# Fitting an antibody to a thioredoxin domain

The target, a thioredoxin domain-containing protein from Cytophagales: MQNRVLYFTSPGCSVCKVLKPKVKSLVEARYPNLEWREINIAEEREIAAQYSVFTVPVLIIELEGKEYVRLIRAFSLDEVQEKTDRIYSLLFEN

The starting antibody Fv: VH: QVQLVESGGGLVKPGGSLRLSCAASGFNFSKSNMTWIRQAPGQGLEWVSYIIYNGNKKYYADSVKGRFTISRDNAKNSLFLQMNSLRVEDTAVYYCARVKYRGPLAVWGQGTTVTVSS VL: DIQMTQSPSSLSASVGDRVTITCRASQSIYKYLNWYQQKPGKAPKLLIYAADKLQSGVPSRFSGSGSGTDFTLTISSLQPEDFATYYCQQNDNPSQITFGQGTRLEIK

This is the structural model for those sequences.
Amino acid sequence: MQNRVLYFTSPGCSVCKVLKPKVKSLVEARYPNLEWREINIAEEREIAAQYSVFTVPVLIIELEGKEYVRLIRAFSLDEVQEKTDRIYSLLFEN
Amino acid sequence: QVQLVESGGGLVKPGGSLRLSCAASGFNFSKSNMTWIRQAPGQGLEWVSYIIYNGNKKYYADSVKGRFTISRDNAKNSLFLQMNSLRVEDTAVYYCARVKYRGPLAVWGQGTTVTVSS
Amino acid sequence: DIQMTQSPSSLSASVGDRVTITCRASQSIYKYLNWYQQKPGKAPKLLIYAADKLQSGVPSRFSGSGSGTDFTLTISSLQPEDFATYYCQQNDNPSQITFGQGTRLEIK
Repeated sequence: MQNRVLYFTSPGCSVCKVLKPKVKSLVEARYPNLEWREINIAEEREIAAQYSVFTVPVLIIELEGKEYVRLIRAFSLDEVQEKTDRIYSLLFEN
Repeated sequence: QVQLVESGGGLVKPGGSLRLSCAASGFNFSKSNMTWIRQAPGQGLEWVSYIIYNGNKKYYADSVKGRFTISRDNAKNSLFLQMNSLRVEDTAVYYCARVKYRGPLAVWGQGTTVTVSS
Repeated sequence: DIQMTQSPSSLSASVGDRVTITCRASQSIYKYLNWYQQKPGKAPKLLIYAADKLQSGVPSRFSGSGSGTDFTLTISSLQPEDFATYYCQQNDNPSQITFGQGTRLEIK
């Protein structure tokens, strides 16, 4: 799996719980070529460390194994769309 | 140079099966999402099914769920629609089309005709 | 599901007339709306994409406008070759590609 959205969360993150269904719905509806993966940093500590994720929420977009977008804590659905639209169209429209 | 060619249409009895093919050339098929659209005689355009570039996600109209299966072979630049348990209301011209991100269906095949009749 | 409603379902017009066809979405689709022309026995042909962008090779008498829920296709000076059926189509959600029911344009 090389094209994906990684959503980093934890059990105690109220903001993560409110934001997750909105971002997941956006990704699944508008960016079907990206696989959604949720990462609980309390449970998957090695993955969180590998990505240098120490706070939540964090949203990372990987294309063909490379990171192109990193949004940390205070990001909106509009910002997710803007950043995702740019890189998604470059990969899948050429 | 960009081309889509459907094949595999024909006459089939209700309850029968048919497999449609769509051959692609002139573009990067393995990075393109694809769709099937149909048009019954004298009727409008109806979306049937959609498959993403790697085949990992597939979507179907409610009218065909459980009966039709979309698939692709990227090594052969080919898209398929397996149609089982066919009904008279499935009678239509079937088109394949290339889908772009939030873009139009700019590339269509010529269509292949499926007739379901006793 | 996003429903697309075209108006009118058919119309007759003379060469040189200005023709307007409308399309309404059941919820906002921003500008993710396309217009197609289809002649009898042929596959649909793209005219307008992203609500208002003219496809390459399409005559400039065709134009599109709108955003959100209300969209319009305009032919500024109707030509004999414009006899066809016109469809709007939304692609805001790729799992729900939907078309309007079509508008049949007849030349008097």

The target's site includes helical residues Glu28 to Arg30, the adjoining loop from Pro32 to Leu34, strand residue Asn3, loop residue Glu64, and the C-terminal region from Gln81 to Asn94. Numbering runs sequentially along each chain, without a standard antibody scheme.

All structures and outcomes here come from computational predictions assessed at the interface, not from measurements. Each round makes one change to the baseline, the best design so far.

## CDR-L3 and the target helix

Round 1. What does light-chain p.Asp92Trp do?

Result: Predicted binding is stronger, and this becomes the baseline. Aspartate forms a salt bridge with target Arg30; tryptophan instead packs against that arginine and makes a backbone hydrogen bond to it. Heavy-chain Lys31 also gains packing on target Phe92. A broad ring against arginine's long side chain may be worth more than an exposed charge pair.

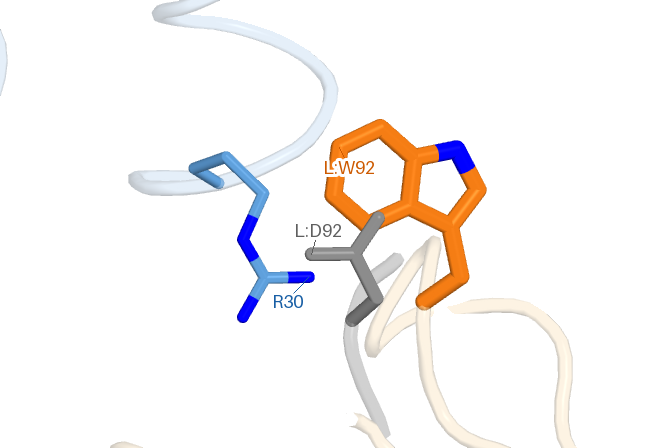
Light-chain p.Asp92Trp beside target Arg30, with the old side chain gray, the new one orange and the target blue. In every panel, a dashed line is a polar contact in that particular model; the text counts only contacts that most of the models share.

## CDR-H1, CDR-H2 and the target loop

Round 2. How does heavy-chain p.Ile52Thr fare?

Result: Predicted binding weakens. Threonine rests on target Pro32 as isoleucine does, but heavy-chain Lys31 loses its packing on target Phe92. The smaller, more polar side chain probably makes a poorer partner for proline's nonpolar ring.

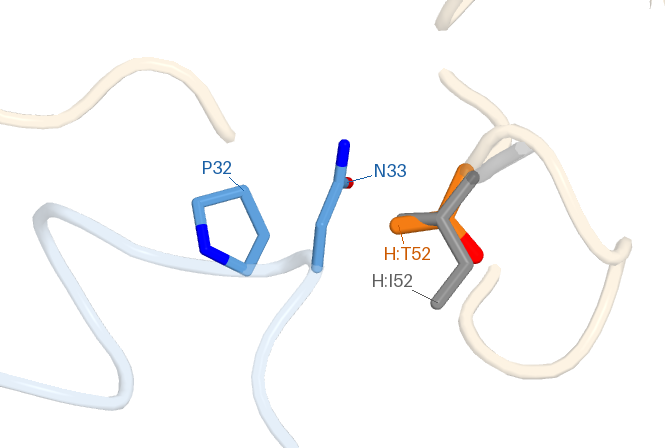
Heavy-chain p.Ile52Thr with target Pro32 and Asn33.

Round 3. What about heavy-chain p.Ile52Tyr?

Result: Binding is predicted to be far weaker. Isoleucine sits against target Pro32, whereas the tyrosine variant cannot be placed reliably on the target. The ring may be too bulky here.

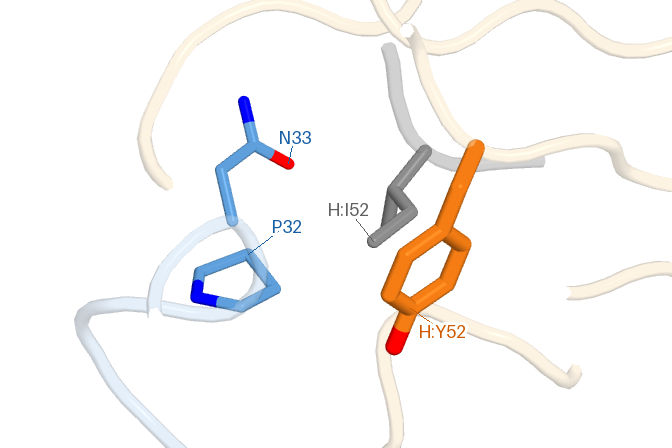
Heavy-chain p.Ile52Tyr with target Pro32 and Asn33.

Round 4. What follows from heavy-chain p.Tyr53Ile, next door?

Result: Modelled binding is much weaker. Tyrosine hydrogen-bonds to target Asn3 and packs against Asn33 and Phe92; isoleucine keeps only the Phe92 contact. Heavy-chain Tyr101 also loses contacts with target Tyr31 and Asp85. New contacts, including heavy-chain Lys31 with target Glu93, apparently cannot compensate.

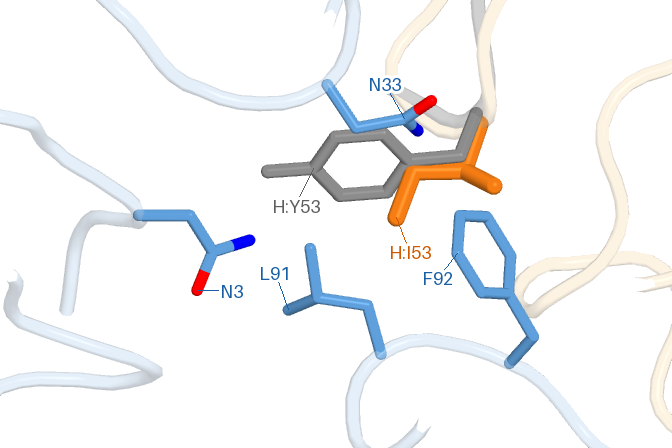
Heavy-chain p.Tyr53Ile with target Asn3, Asn33, Leu91 and Phe92.

Round 5. What does heavy-chain p.Asn33Gln do in CDR-H1?

Result: Predicted binding weakens sharply. Heavy-chain Asn33 hydrogen-bonds to the target's own Asn33, but glutamine leaves the binding arrangement uncertain. It offers the same amide on an arm one carbon longer, so exact reach seems to matter.

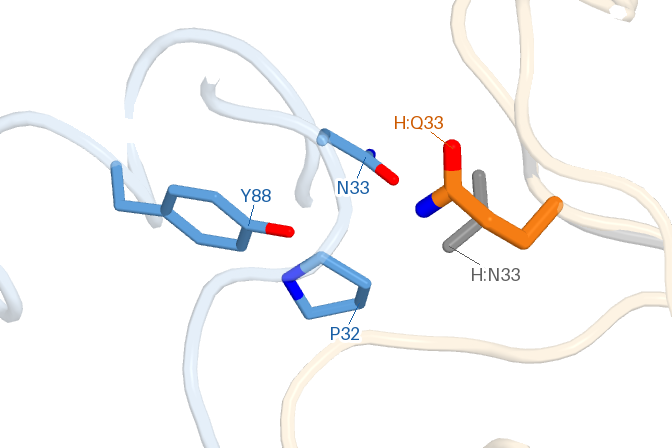
Heavy-chain p.Asn33Gln, laid onto the baseline's pose, with target Pro32, Asn33 and Tyr88.

Round 6. How does heavy-chain p.Tyr53Arg compare?

Result: The prediction is for much weaker binding, and no dependable model of the complex emerges. A flexible, charged arginine presumably cannot reproduce tyrosine's fit against target Asn33 and Phe92 while also reaching Asn3.

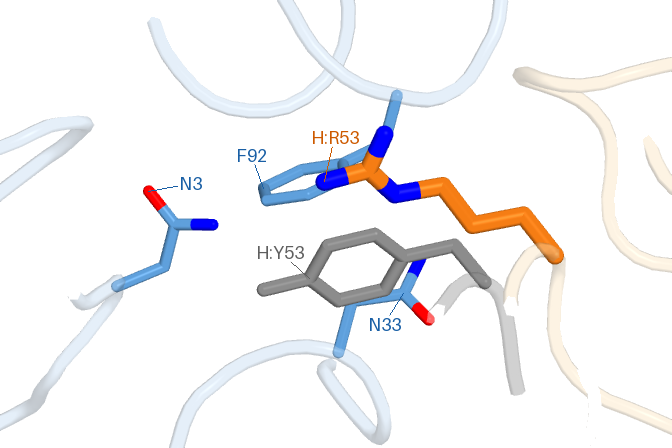
Heavy-chain p.Tyr53Arg with target Asn3, Asn33 and Phe92.

Round 7. What happens with heavy-chain p.Lys57Arg?

Result: Computed binding is weaker. Lysine donates a hydrogen bond to the backbone of target Pro32, while arginine only grazes Pro32, Leu34 and Glu35. The charge is unchanged, which suggests that lysine's compact tip suits this backbone better.

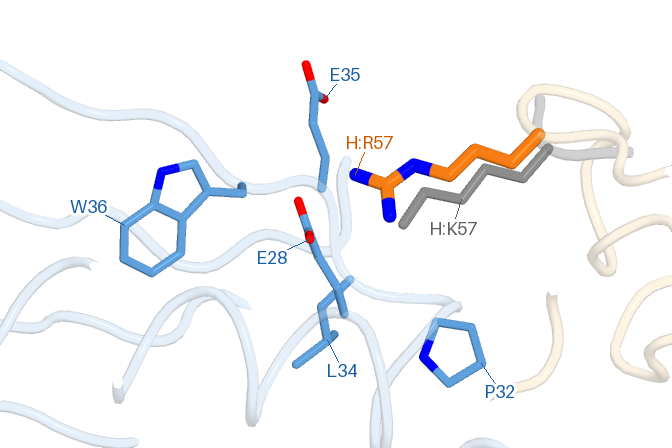
Heavy-chain p.Lys57Arg with target Pro32, Leu34 and Glu35.

Round 8. Where does heavy-chain p.Ile52His lead?

Result: It gives far weaker predicted binding. Histidine still packs on target Pro32, but heavy-chain Lys57 and light-chain Pro94 both lose their contacts with that proline. Although heavy-chain Tyr101 gains a backbone hydrogen bond to target Glu93, the ring appears to disturb its neighbours.

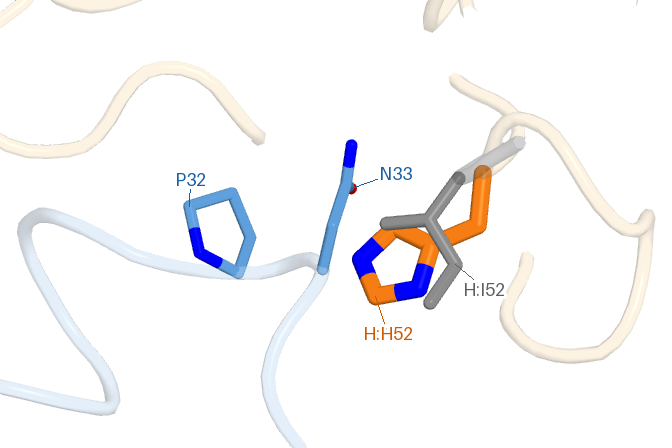
Heavy-chain p.Ile52His with target Pro32 and Asn33.

Round 9. What is the effect of heavy-chain p.Tyr53Val?

Result: Binding is expected to be far weaker. Valine keeps the packing on target Asn33 and Phe92 and adds a backbone hydrogen bond to Asn33, but has no hydroxyl for Asn3. Heavy-chain Lys31 also loses its salt bridge with target Glu64 and its packing on Phe92. Nonpolar contact alone seems insufficient here.

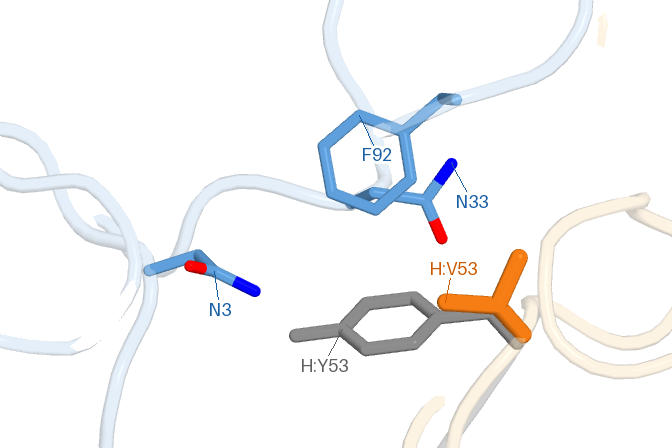
Heavy-chain p.Tyr53Val with target Asn3, Asn33 and Phe92.

Round 10. And heavy-chain p.Tyr53Gln?

Result: Predicted binding is weaker, though less so than with the other replacements here. Glutamine trades tyrosine's contacts for hydrogen bonds to target Asn33 and the Leu91 backbone. Other contacts shift, with heavy-chain Tyr101 gaining target Phe92 but losing Tyr31 and its hydrogen bond to Asp85. Neutral hydrogen bonding may partly offset the missing ring.

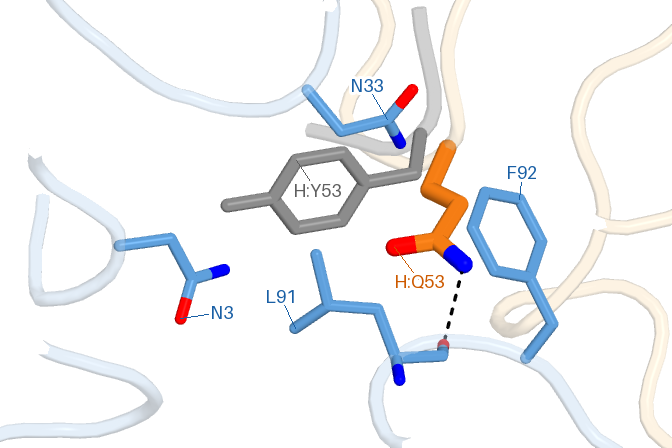
Heavy-chain p.Tyr53Gln with target Asn3, Asn33, Leu91 and Phe92.

Round 11. What comes of heavy-chain p.Asn33Phe?

Result: Modelled binding becomes much weaker, with no trustworthy placement on the target. Phenylalanine's side chain cannot hydrogen-bond to target Asn33. Like glutamine, it is larger than asparagine, so space may also be limited.

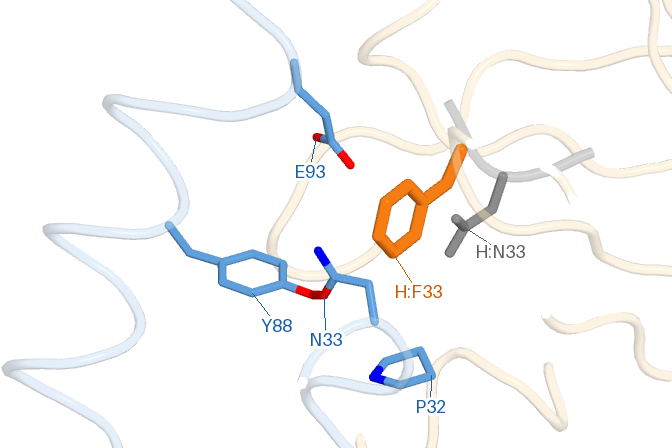
Heavy-chain p.Asn33Phe with target Pro32, Asn33, Tyr88 and Glu93.

Round 12. How does heavy-chain p.Lys57Met turn out?

Result: Far weaker binding is predicted, and the antibody's position becomes uncertain. Methionine resembles lysine in shape but lacks the amino group that bonds to the target Pro32 backbone. Since arginine costs less, a positive hydrogen-bond donor probably matters.

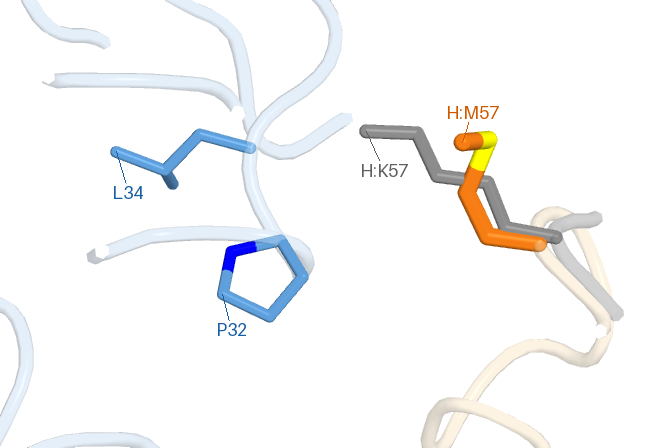
Heavy-chain p.Lys57Met, laid onto the baseline's pose, with target Pro32 and Leu34.

Round 13. What does heavy-chain p.Ile52Phe do?

Result: Predicted binding is much weaker. Phenylalanine keeps the packing on target Pro32, but heavy-chain Lys57 loses its hydrogen bond to that residue's backbone, as it does with histidine. The poor showing of every ring tried here points to crowding.

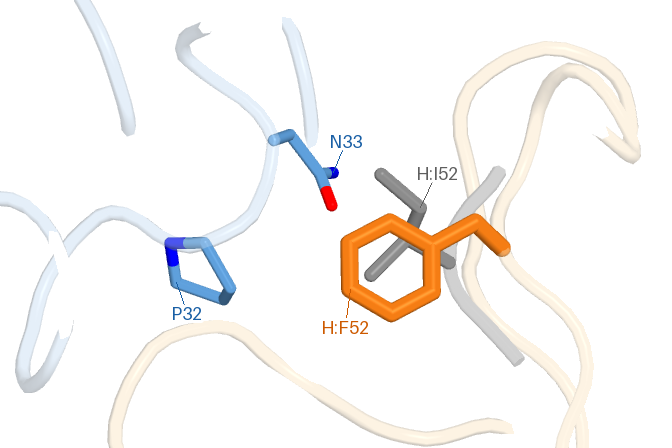
Heavy-chain p.Ile52Phe with target Pro32 and Asn33.

## CDR-H3 and the target's C-terminal region

Round 14. What follows from heavy-chain p.Ala106Leu?

Result: Modelled binding is stronger, and the change joins the baseline. Neither alanine nor leucine touches the target consistently. Light-chain Tyr32 gains a hydrogen bond to target Gln81, while heavy-chain Tyr101 loses packing on target Tyr31 and Asp85, and heavy-chain Lys31 loses Phe92. Leucine may reposition the loop from within the antibody, but the contacts do not clearly explain the gain.

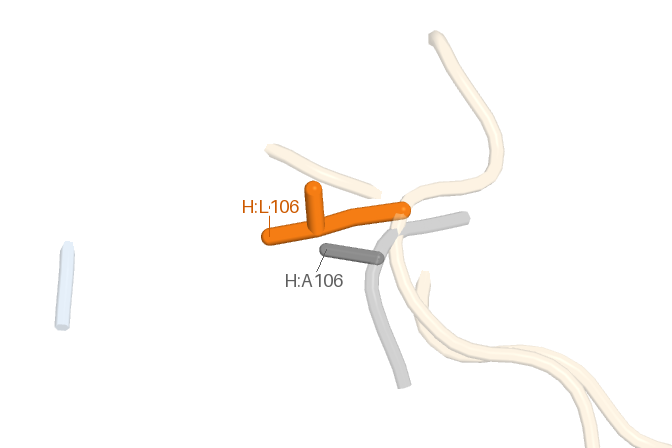
Heavy-chain p.Ala106Leu, with no target residue near enough to draw.

Round 15. How does heavy-chain p.Tyr101Arg fare?

Result: Computed binding is far weaker. Tyrosine packs on target Tyr88, Ser89 and Glu93. Arginine keeps the first two, adds packing on Asn94, and meets Glu93 through a backbone-to-backbone hydrogen bond. However, heavy-chain Arg102 now lies close to the like charge of target Arg30. That repulsion and the loss of the aromatic ring may both contribute.

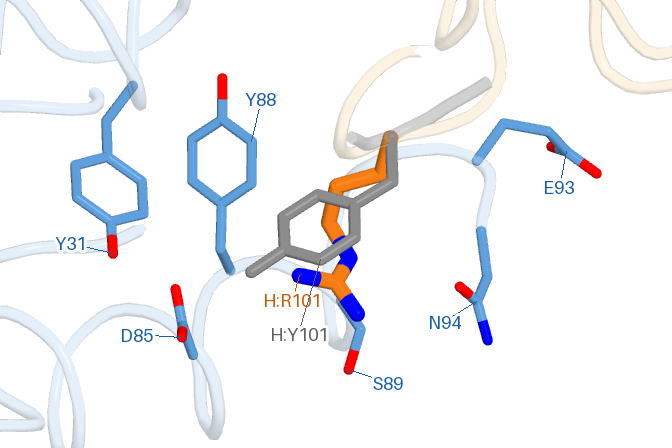
Heavy-chain p.Tyr101Arg with target Tyr88, Ser89, Glu93 and Asn94.

Round 16. What happens with heavy-chain p.Lys100Gly?

Result: Binding is predicted to be stronger, and the change is kept. Neither lysine nor glycine makes a lasting target contact, but heavy-chain Lys31 and Tyr101 both gain packing on target Phe92. Glycine's flexibility, or the removal of a long charged side chain, may let the loop settle more closely.

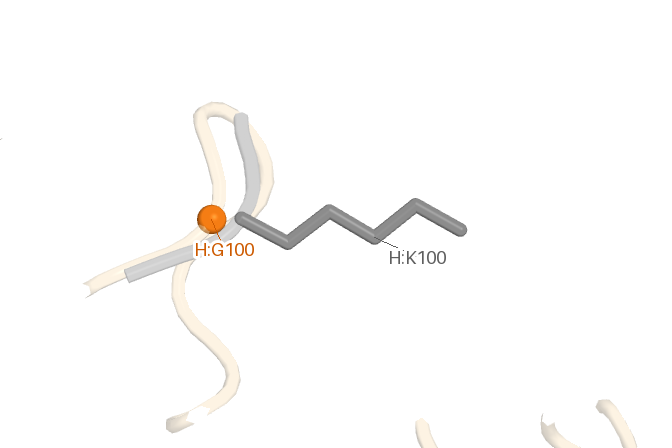
Heavy-chain p.Lys100Gly, with no target residue near enough to draw.

## The whole interface

The best design combines light-chain p.Asp92Trp with heavy-chain p.Ala106Leu and p.Lys100Gly. Its interface is modelled confidently, and its predicted binding is far stronger than the starting antibody's.

Its sequence: VH: QVQLVESGGGLVKPGGSLRLSCAASGFNFSKSNMTWIRQAPGQGLEWVSYIIYNGNKKYYADSVKGRFTISRDNAKNSLFLQMNSLRVEDTAVYYCARVGYRGPLLVWGQGTTVTVSS VL: DIQMTQSPSSLSASVGDRVTITCRASQSIYKYLNWYQQKPGKAPKLLIYAADKLQSGVPSRFSGSGSGTDFTLTISSLQPEDFATYYCQQNWNPSQITFGQGTRLEIK

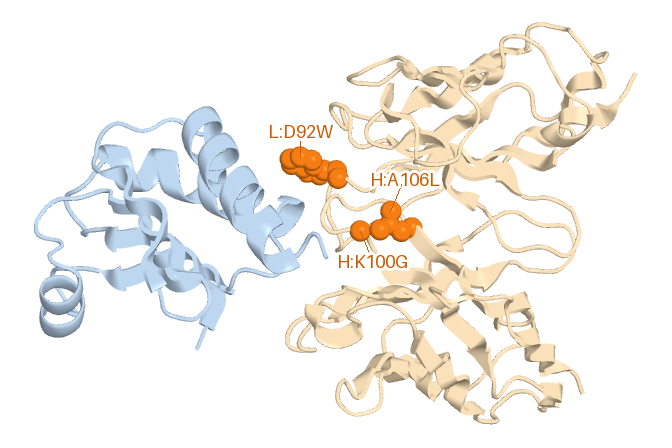
The final complex, with the target pale blue, the antibody pale orange and the changed side chains as orange spheres.

At target Arg30, the predictions favor packing by light-chain Trp92 over a salt bridge from aspartate. Around the target's Pro32 loop, they favor closely matched heavy-chain side chains: branched, nonpolar Ile52 against the proline, the short amide of Asn33 for the target's asparagine, and the amino group of Lys57 for the backbone.

Toward the target's C-terminus, they favor aromatic rings: heavy-chain Tyr53 bridges target Phe92 and Asn3, while heavy-chain Tyr101 covers Tyr88, Ser89, Phe92 and Glu93. Heavy-chain Lys31 pairs with target Glu64, though no change tests it. Heavy-chain Gly100 and Leu106 appear to help indirectly.

In the heavy chain, the predictions argue against rings or threonine at 52, larger side chains at 33, arginine or methionine at 57, replacing the tyrosine at 53, and arginine at 101.